# Nanobody variants against a DUF4440 domain-containing protein

The target was a DUF4440 domain-containing protein from Actinomycetota.

Target sequence: MTRSIEERLQALEDRLEIIELEATYARSFDERDGETWSSLFTADGVYQSRPVGDAPPLTFVQGRSALQAFCTDAAFAGIHFLHLPQLAFDGDRATARIHLEFHGDYAEDAGAPRLAMRGFYDVAYRRIEGSWLIAHRVTTAFDREQTTVLGYPTASALPAS

Starting nanobody, numbered sequentially along the chain: QVQLQESGGGLVQPGGSLRLSCAASGFIFSHRDMYWVRQAPEKGLEWVSTIDVLLFLKYYKDSVKGRFTVSRDNAKNTLYLQMNSLKPEDAAQYYCATAENKGGKKIKYRGQGTQVTVSS

Computed backbone of the complex, before any changes:
Amino acid sequence: MTRSIEERLQALEDRLEIIELEATYARSFDERDGETWSSLFTADGVYQSRPVGDAPPLTFVQGRSALQAFCTDAAFAGIHFLHLPQLAFDGDRATARIHLEFHGDYAEDAGAPRLAMRGFYDVAYRRIEGSWLIAHRVTTAFDREQTTVLGYPTASALPAS
Amino acid sequence: QVQLQESGGGLVQPGGSLRLSCAASGFIFSHRDMYWVRQAPEKGLEWVSTIDVLLFLKYYKDSVKGRFTVSRDNAKNTLYLQMNSLKPEDAAQYYCATAENKGGKKIKYRGQGTQVTVSS
Repeated sequence: MTRSIEERLQALEDRLEIIELEATYARSFDERDGETWSSLFTADGVYQSRPVGDAPPLTFVQGRSALQAFCTDAAFAGIHFLHLPQLAFDGDRATARIHLEFHGDYAEDAGAPRLAMRGFYDVAYRRIEGSWLIAHRVTTAFDREQTTVLGYPTASALPAS
Repeated sequence: QVQLQESGGGLVQPGGSLRLSCAASGFIFSHRDMYWVRQAPEKGLEWVSTIDVLLFLKYYKDSVKGRFTVSRDNAKNTLYLQMNSLKPEDAAQYYCATAENKGGKKIKYRGQGTQVTVSS
């Protein structure tokens, strides 16, 4: 069955709104703009790491006040690079998988190497009062066998080019 | 106000083990990346390990990989460093640390440290 022109336009606008939301997510976190970053979530929204087995997630932050503090209190300098979301819509709900890279510096004055991470987000969105917002976001990081959790390998683990 | 207190240091023979702890208060521990750094006499701070809250990654200086394990217990606001197969070169004052929020690739806060001595 072919959707009406109005339904197709709305679907495109919804997709673009979420793409722009994700761009704002990356920029606002990288700038530690907790007010903007937390506003992208629903009032009861959740950011968390993927749990390992039955253990609680290492990171779990719920609610706009906690999300705002989490972003503002983040003590690093880095940049998120987000790939386009693979979106699925179901009325006022949507889900996505988003692959990402993150590049950050930690403890530079003590000689730590530049750190990089590859991974993906699994995101659930809800449309509330005409706006798409993040209801739940789960981070999964990859590793090349250098750590006990997924993450970007150190320079010593990368092959010589 | 950020407060960090290390414990668990001591004298150990080469090949021995120690477990360091760092009790944290005055900030939301579960929101902060944490570091272990060390300092031998008349040397600068040397990064040992990172445990990243955003990415929950564990990173190690090459010379300690396979021997040291960093971990955290967010419910207890405590950071740990399990040190196995200790070598004389590991002897140092060990500090847990965190950066200043915003723009924080530099260590801003560290505790008083705990001494690790390795001698036969």

All structures and effects on binding were computed, and none was tested experimentally.

## 1. Y59L

The first round replaced Tyr59 in the binder's CDR2, which rested against target Leu115, with leucine. With Y59L in the sequence, predicted affinity was essentially unchanged. The variant could not be placed reliably on the target, so no contacts explained the result, and Tyr59 was kept.

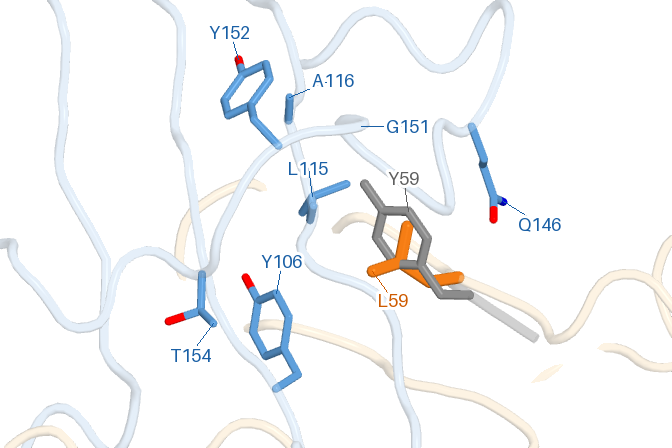
Y59L, with the old side chain in gray, the new one in orange and target residues, including Tyr106 and Leu115, in blue. Only one of the repeated predictions is pictured each time, with dashes for its possible hydrogen bonds; some don't hold up in repeat predictions, and the text doesn't count them.

## 2. L55F

Leu55 in CDR2, which touched target Met117, became phenylalanine. The binding prediction for L55F was a gain, and the mutation was carried forward. Phe55 kept Met117 and also reached target Leu100 and Phe102, while binder Thr50 and Val53 gained packing against target Tyr106 and Phe70, respectively. The ring probably filled this hydrophobic patch on the target's strands more completely.

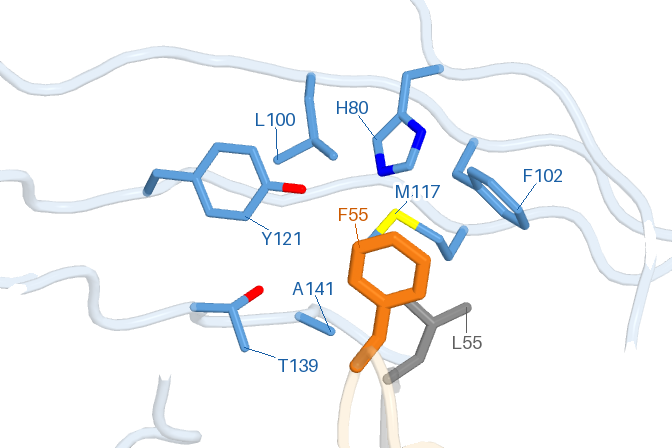
L55F, shown with target Leu100, Phe102 and Met117.

## 3. F55W

The new Phe55, lying against target Leu100, Phe102 and Met117, was enlarged to tryptophan. Predicted affinity was greatly diminished relative to the best design so far, and Phe55 stayed. No dependable model of the complex emerged, but the larger indole may have exceeded the space that accommodated leucine and phenylalanine.

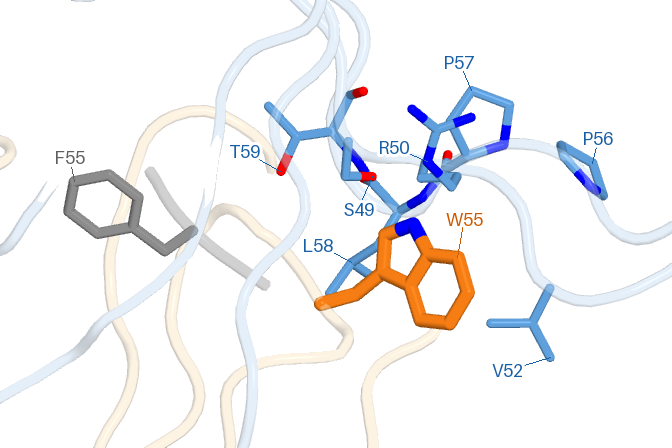
F55W laid onto the earlier design's pose, with target Ser49, Leu58 and Thr59.

## 4. D33E

Asp33 in CDR1, then in contact with target Phe76, was lengthened to glutamate. The D33E variant was expected to bind far less avidly than the best design so far and was set aside. Its position on the target was uncertain. Since the charge was conserved, the extra length was a plausible cause.

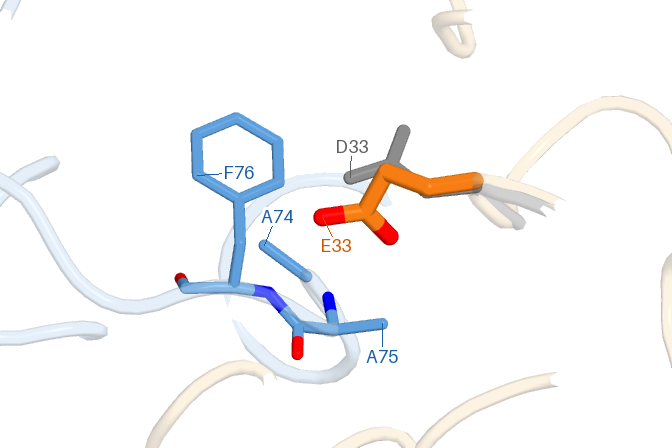
D33E laid onto the earlier design's pose, with target Ala74, Ala75 and Phe76.

## 5. E100I

Glu100 in CDR3, which only grazed target Ala75, was changed to isoleucine. Once E100I was present, modelled affinity was higher, making this the best design so far. Ile100 packed against target Asp73, and binder Asn101 gained hydrogen bonds to the backbone of target Thr72 and Asp73, although binder Lys105 lost contacts. Removing a negative charge near Asp73 may have let the loop settle against the target helix.

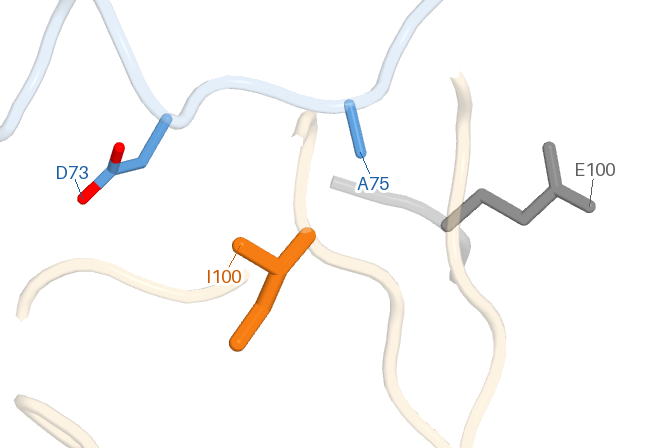
E100I, with the old binder laid onto the new pose beside target Asp73 and Ala75.

## 6. D33K

Binder Asp33, now resting against target Tyr106, was replaced by lysine. The computed effect of D33K on binding was a large loss, so aspartate remained. The model gave no trustworthy arrangement of the complex. Longer side chains of either charge had now fared badly, suggesting that the site depended on aspartate's compact shape.

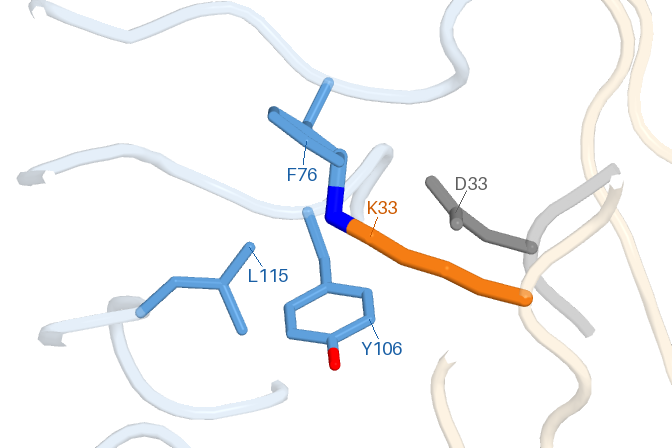
D33K, shown with target Phe76, Tyr106 and Leu115.

## 7. F56G

Phe56 in CDR2, which leaned on target Leu58, was reduced to glycine. Predicted affinity improved greatly over the best design so far, and F56G was carried forward. Gly56 only brushed target Ser49, Leu58 and Thr59, and binder Asn74 lost its hydrogen bond to the Leu58 backbone. Added contacts therefore did not explain the gain. Glycine may have relieved crowding or allowed a more favorable turn in CDR2.

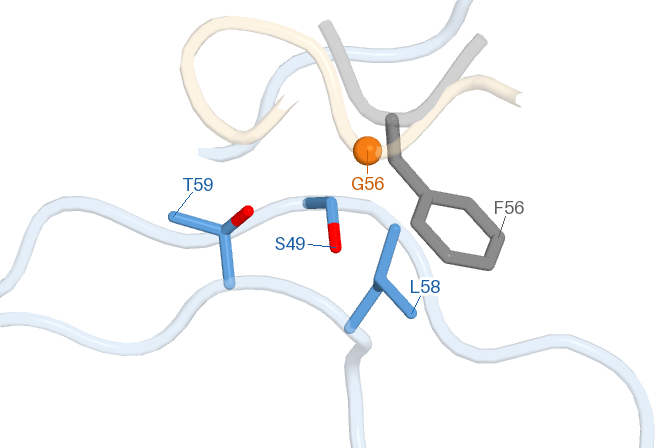
F56G, shown with target Ser49, Leu58 and Thr59.

## 8. R32K

Lysine replaced Arg32 in CDR1, which packed against target Asp73 and hydrogen-bonded to the backbone of target Phe70 and Asp73. The R32K variant was predicted to bind less avidly than the best design so far and was dropped. Lys32 kept only the bond to Asp73, probably because its amine could not bridge backbone carbonyls as the broad guanidinium group had.

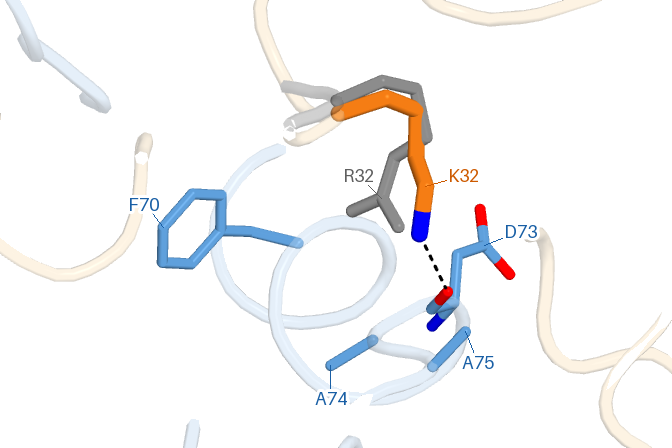
R32K, shown with target Phe70, Asp73, Ala74 and Ala75.

## 9. Y35W

Tyr35 in CDR1, which lay against target Tyr106 and Ala107 and hydrogen-bonded to the Tyr106 backbone, became tryptophan. With Y35W in place, computed affinity was about the same, and Tyr35 was kept. Trp35 contacted target Ala107 and Glu108, hydrogen-bonding to the latter, but binder Asp33 and Asp52 lost interactions with target Tyr106. The gains and losses apparently cancelled.

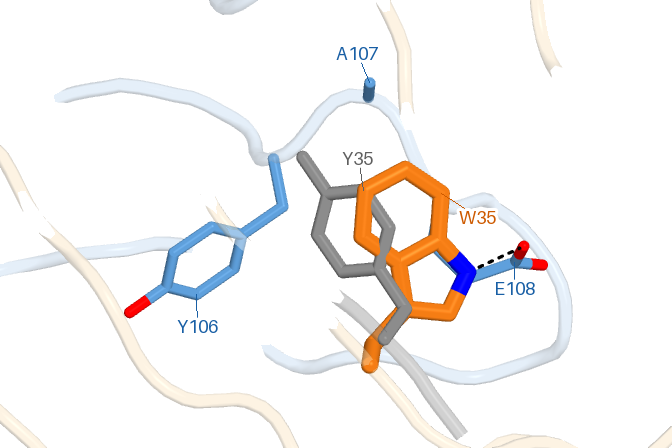
Y35W, shown with target Tyr106, Ala107 and Glu108.

## 10. I28T

Ile28 in CDR1, in marginal contact with target Ala69, was changed to threonine. The binding prediction for I28T was no appreciable change, and the mutation was not adopted. Thr28 made no persistent contact with the target, consistent with a peripheral position where neither side chain contributed much.

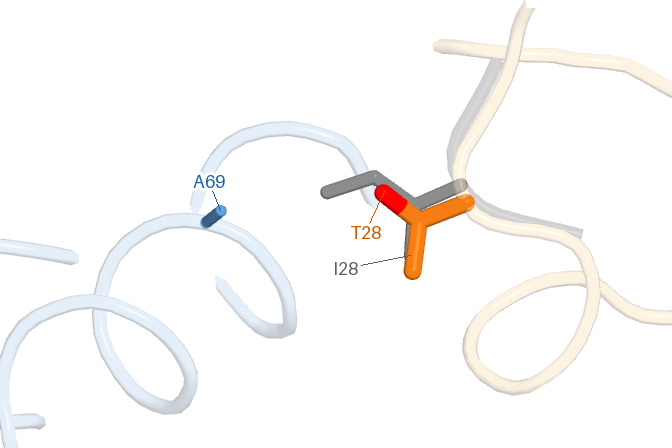
I28T, shown with target Ala69.

## 11. N101G

Glycine replaced Asn101 in CDR3, which packed against target Asp73 and hydrogen-bonded to the backbone of target Thr72 and Asp73. Predicted affinity stayed near that of the best design so far, which kept Asn101. Gly101 preserved only the main-chain bond to Asp73, suggesting that the asparagine side chain was dispensable or that glycine's flexibility offset its removal.

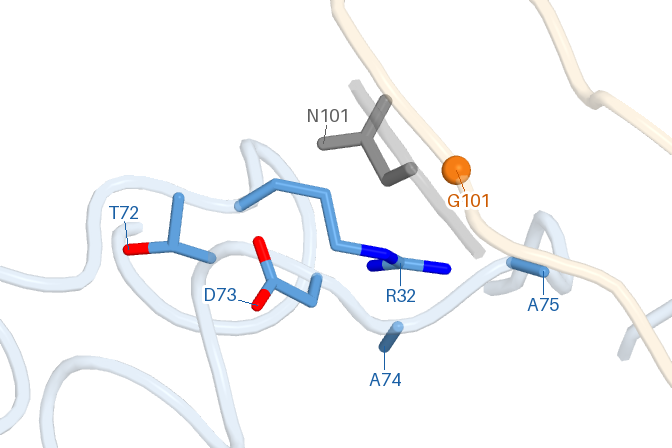
N101G, shown with target Thr72, Asp73 and Ala75.

## 12. G56Y

Binder Gly56, which scarcely met target Ser49, Leu58 and Thr59, was replaced by tyrosine. The G56Y variant was expected to bind much less avidly than the best design so far, so glycine stayed. Tyr56 restored the packing on target Leu58 and the hydrogen bond from binder Asn74 seen with Phe56, while binder Asp52 lost its bond to target Tyr106. Both aromatic residues were thus far inferior to glycine, perhaps because they strained the seating of CDR2.

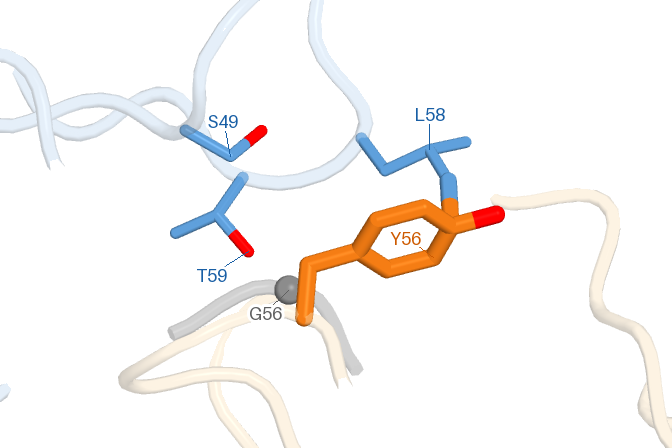
G56Y, shown with target Ser49, Leu58 and Thr59.

## 13. L54D

Aspartate replaced Leu54 in CDR2, which sat among target Phe29, Tyr47, Phe70, Phe76 and Phe102 and made a backbone hydrogen bond to Tyr47. Once L54D was introduced, predicted affinity was far lower, and leucine was retained. No reliable binding geometry was obtained, but burying a carboxylate in this aromatic pocket would probably carry a heavy desolvation cost.

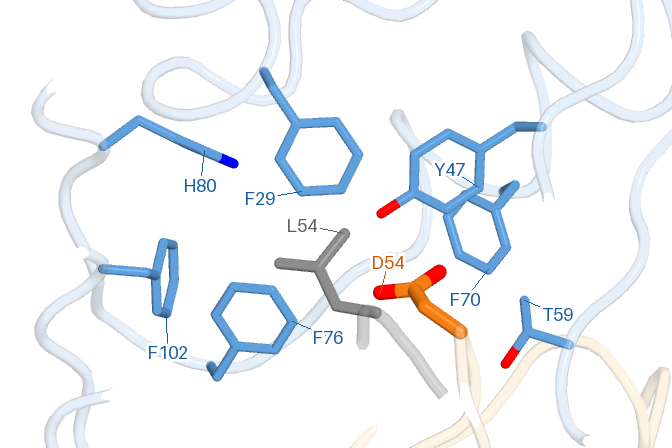
L54D laid onto the earlier design's pose, with target Phe29, Tyr47, Phe70, Phe76 and Phe102.

## 14. H31F

His31 in CDR1, which contacted target Val61, Ala66 and Phe70, became phenylalanine. The computed effect of H31F on binding was negligible, and His31 remained. Phe31 kept the same partners and added target Ala69, so either flat ring seemed sufficient to cover this surface.

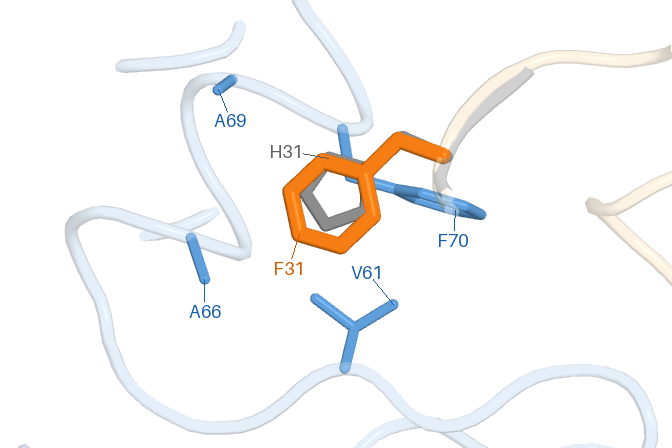
H31F, shown with target Val61, Ala66, Ala69 and Phe70.

## 15. N101S

Binder Asn101, still hydrogen-bonded to target Thr72 and Asp73, was shortened to serine. Modelled affinity was diminished relative to the best design so far, and asparagine was kept. Ser101 held the main-chain bond to Asp73 and packed against target Asp73 and Ala75, but lacked the bond to Thr72. Glycine had lost that bond without penalty, so these contacts did not explain the decline.

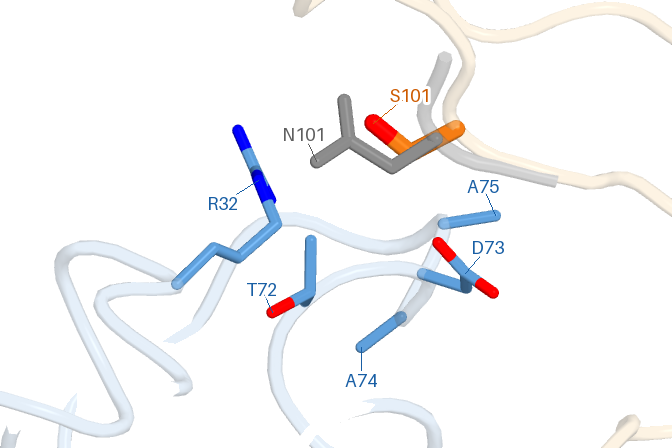
N101S, shown with target Thr72, Asp73 and Ala75.

## 16. L54P

Binder Leu54, lodged in the target's aromatic pocket, was changed to proline. The L54P variant was predicted to bind far less avidly than the best design so far and was discarded. Pro54 touched target Tyr47, Thr59 and Thr139, with backbone hydrogen bonds to Ser49 and Thr59, but no longer reached the pocket's phenylalanines. Binder Val53 also lost its bond to target Thr59. Like aspartate, proline probably could not supply leucine's deep hydrophobic packing, and it may have distorted the loop.

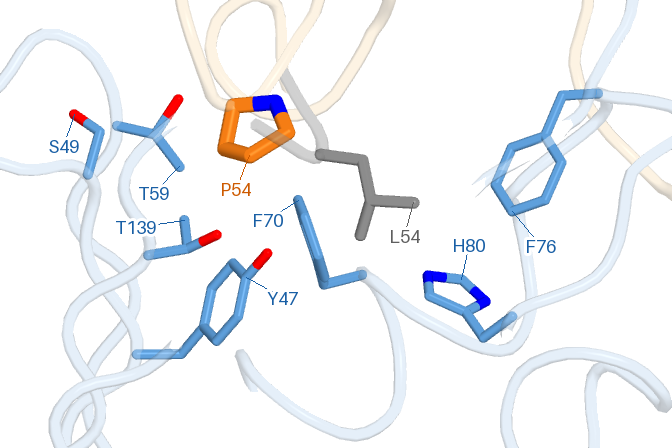
L54P, shown with target Tyr47, Ser49, Thr59, Phe70, Phe76 and Thr139.

## The final design and the target's preferences

The best design overall carried L55F, E100I and F56G. It was predicted to bind far better than the starting nanobody, and its interface was modelled with confidence.

Final sequence: QVQLQESGGGLVQPGGSLRLSCAASGFIFSHRDMYWVRQAPEKGLEWVSTIDVLFGLKYYKDSVKGRFTVSRDNAKNTLYLQMNSLKPEDAAQYYCATAINKGGKKIKYRGQGTQVTVSS

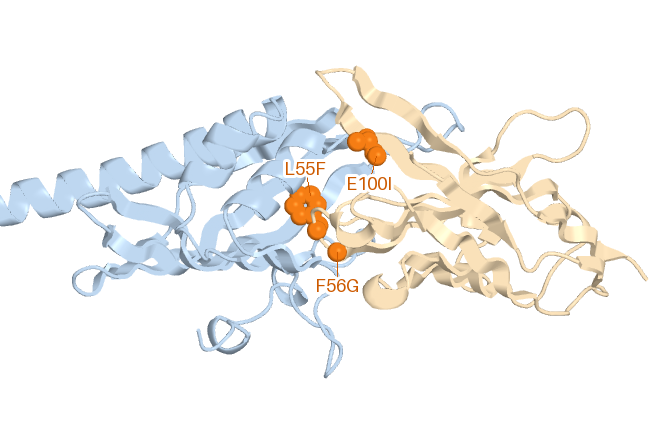
The final complex, with the target in pale blue, the binder in pale orange and the side chains that differ from the start as orange spheres.

The predictions favored a binder anchored by a hydrophobic CDR2, with Leu54 in the target's aromatic pocket, Phe55 against target Leu100, Phe102 and Met117, and glycine at position 56. In CDR1 they favored Arg32, bonded to the backbone of a target helix, and the short Asp33 beside target Tyr106. In CDR3 they preferred isoleucine to glutamate at position 100, next to target Asp73, and asparagine or glycine to serine at 101. Binder positions 28, 31, 35 and 59 tolerated the substitution tried at each, without predicted benefit.

The choices most strongly disfavored in the binder were aspartate or proline at 54, tryptophan at 55, an aromatic ring at 56 and a longer charged residue at 33. Overall, the models favored nonpolar side chains sized to the target's pocket, with minimal bulk at the adjoining turn.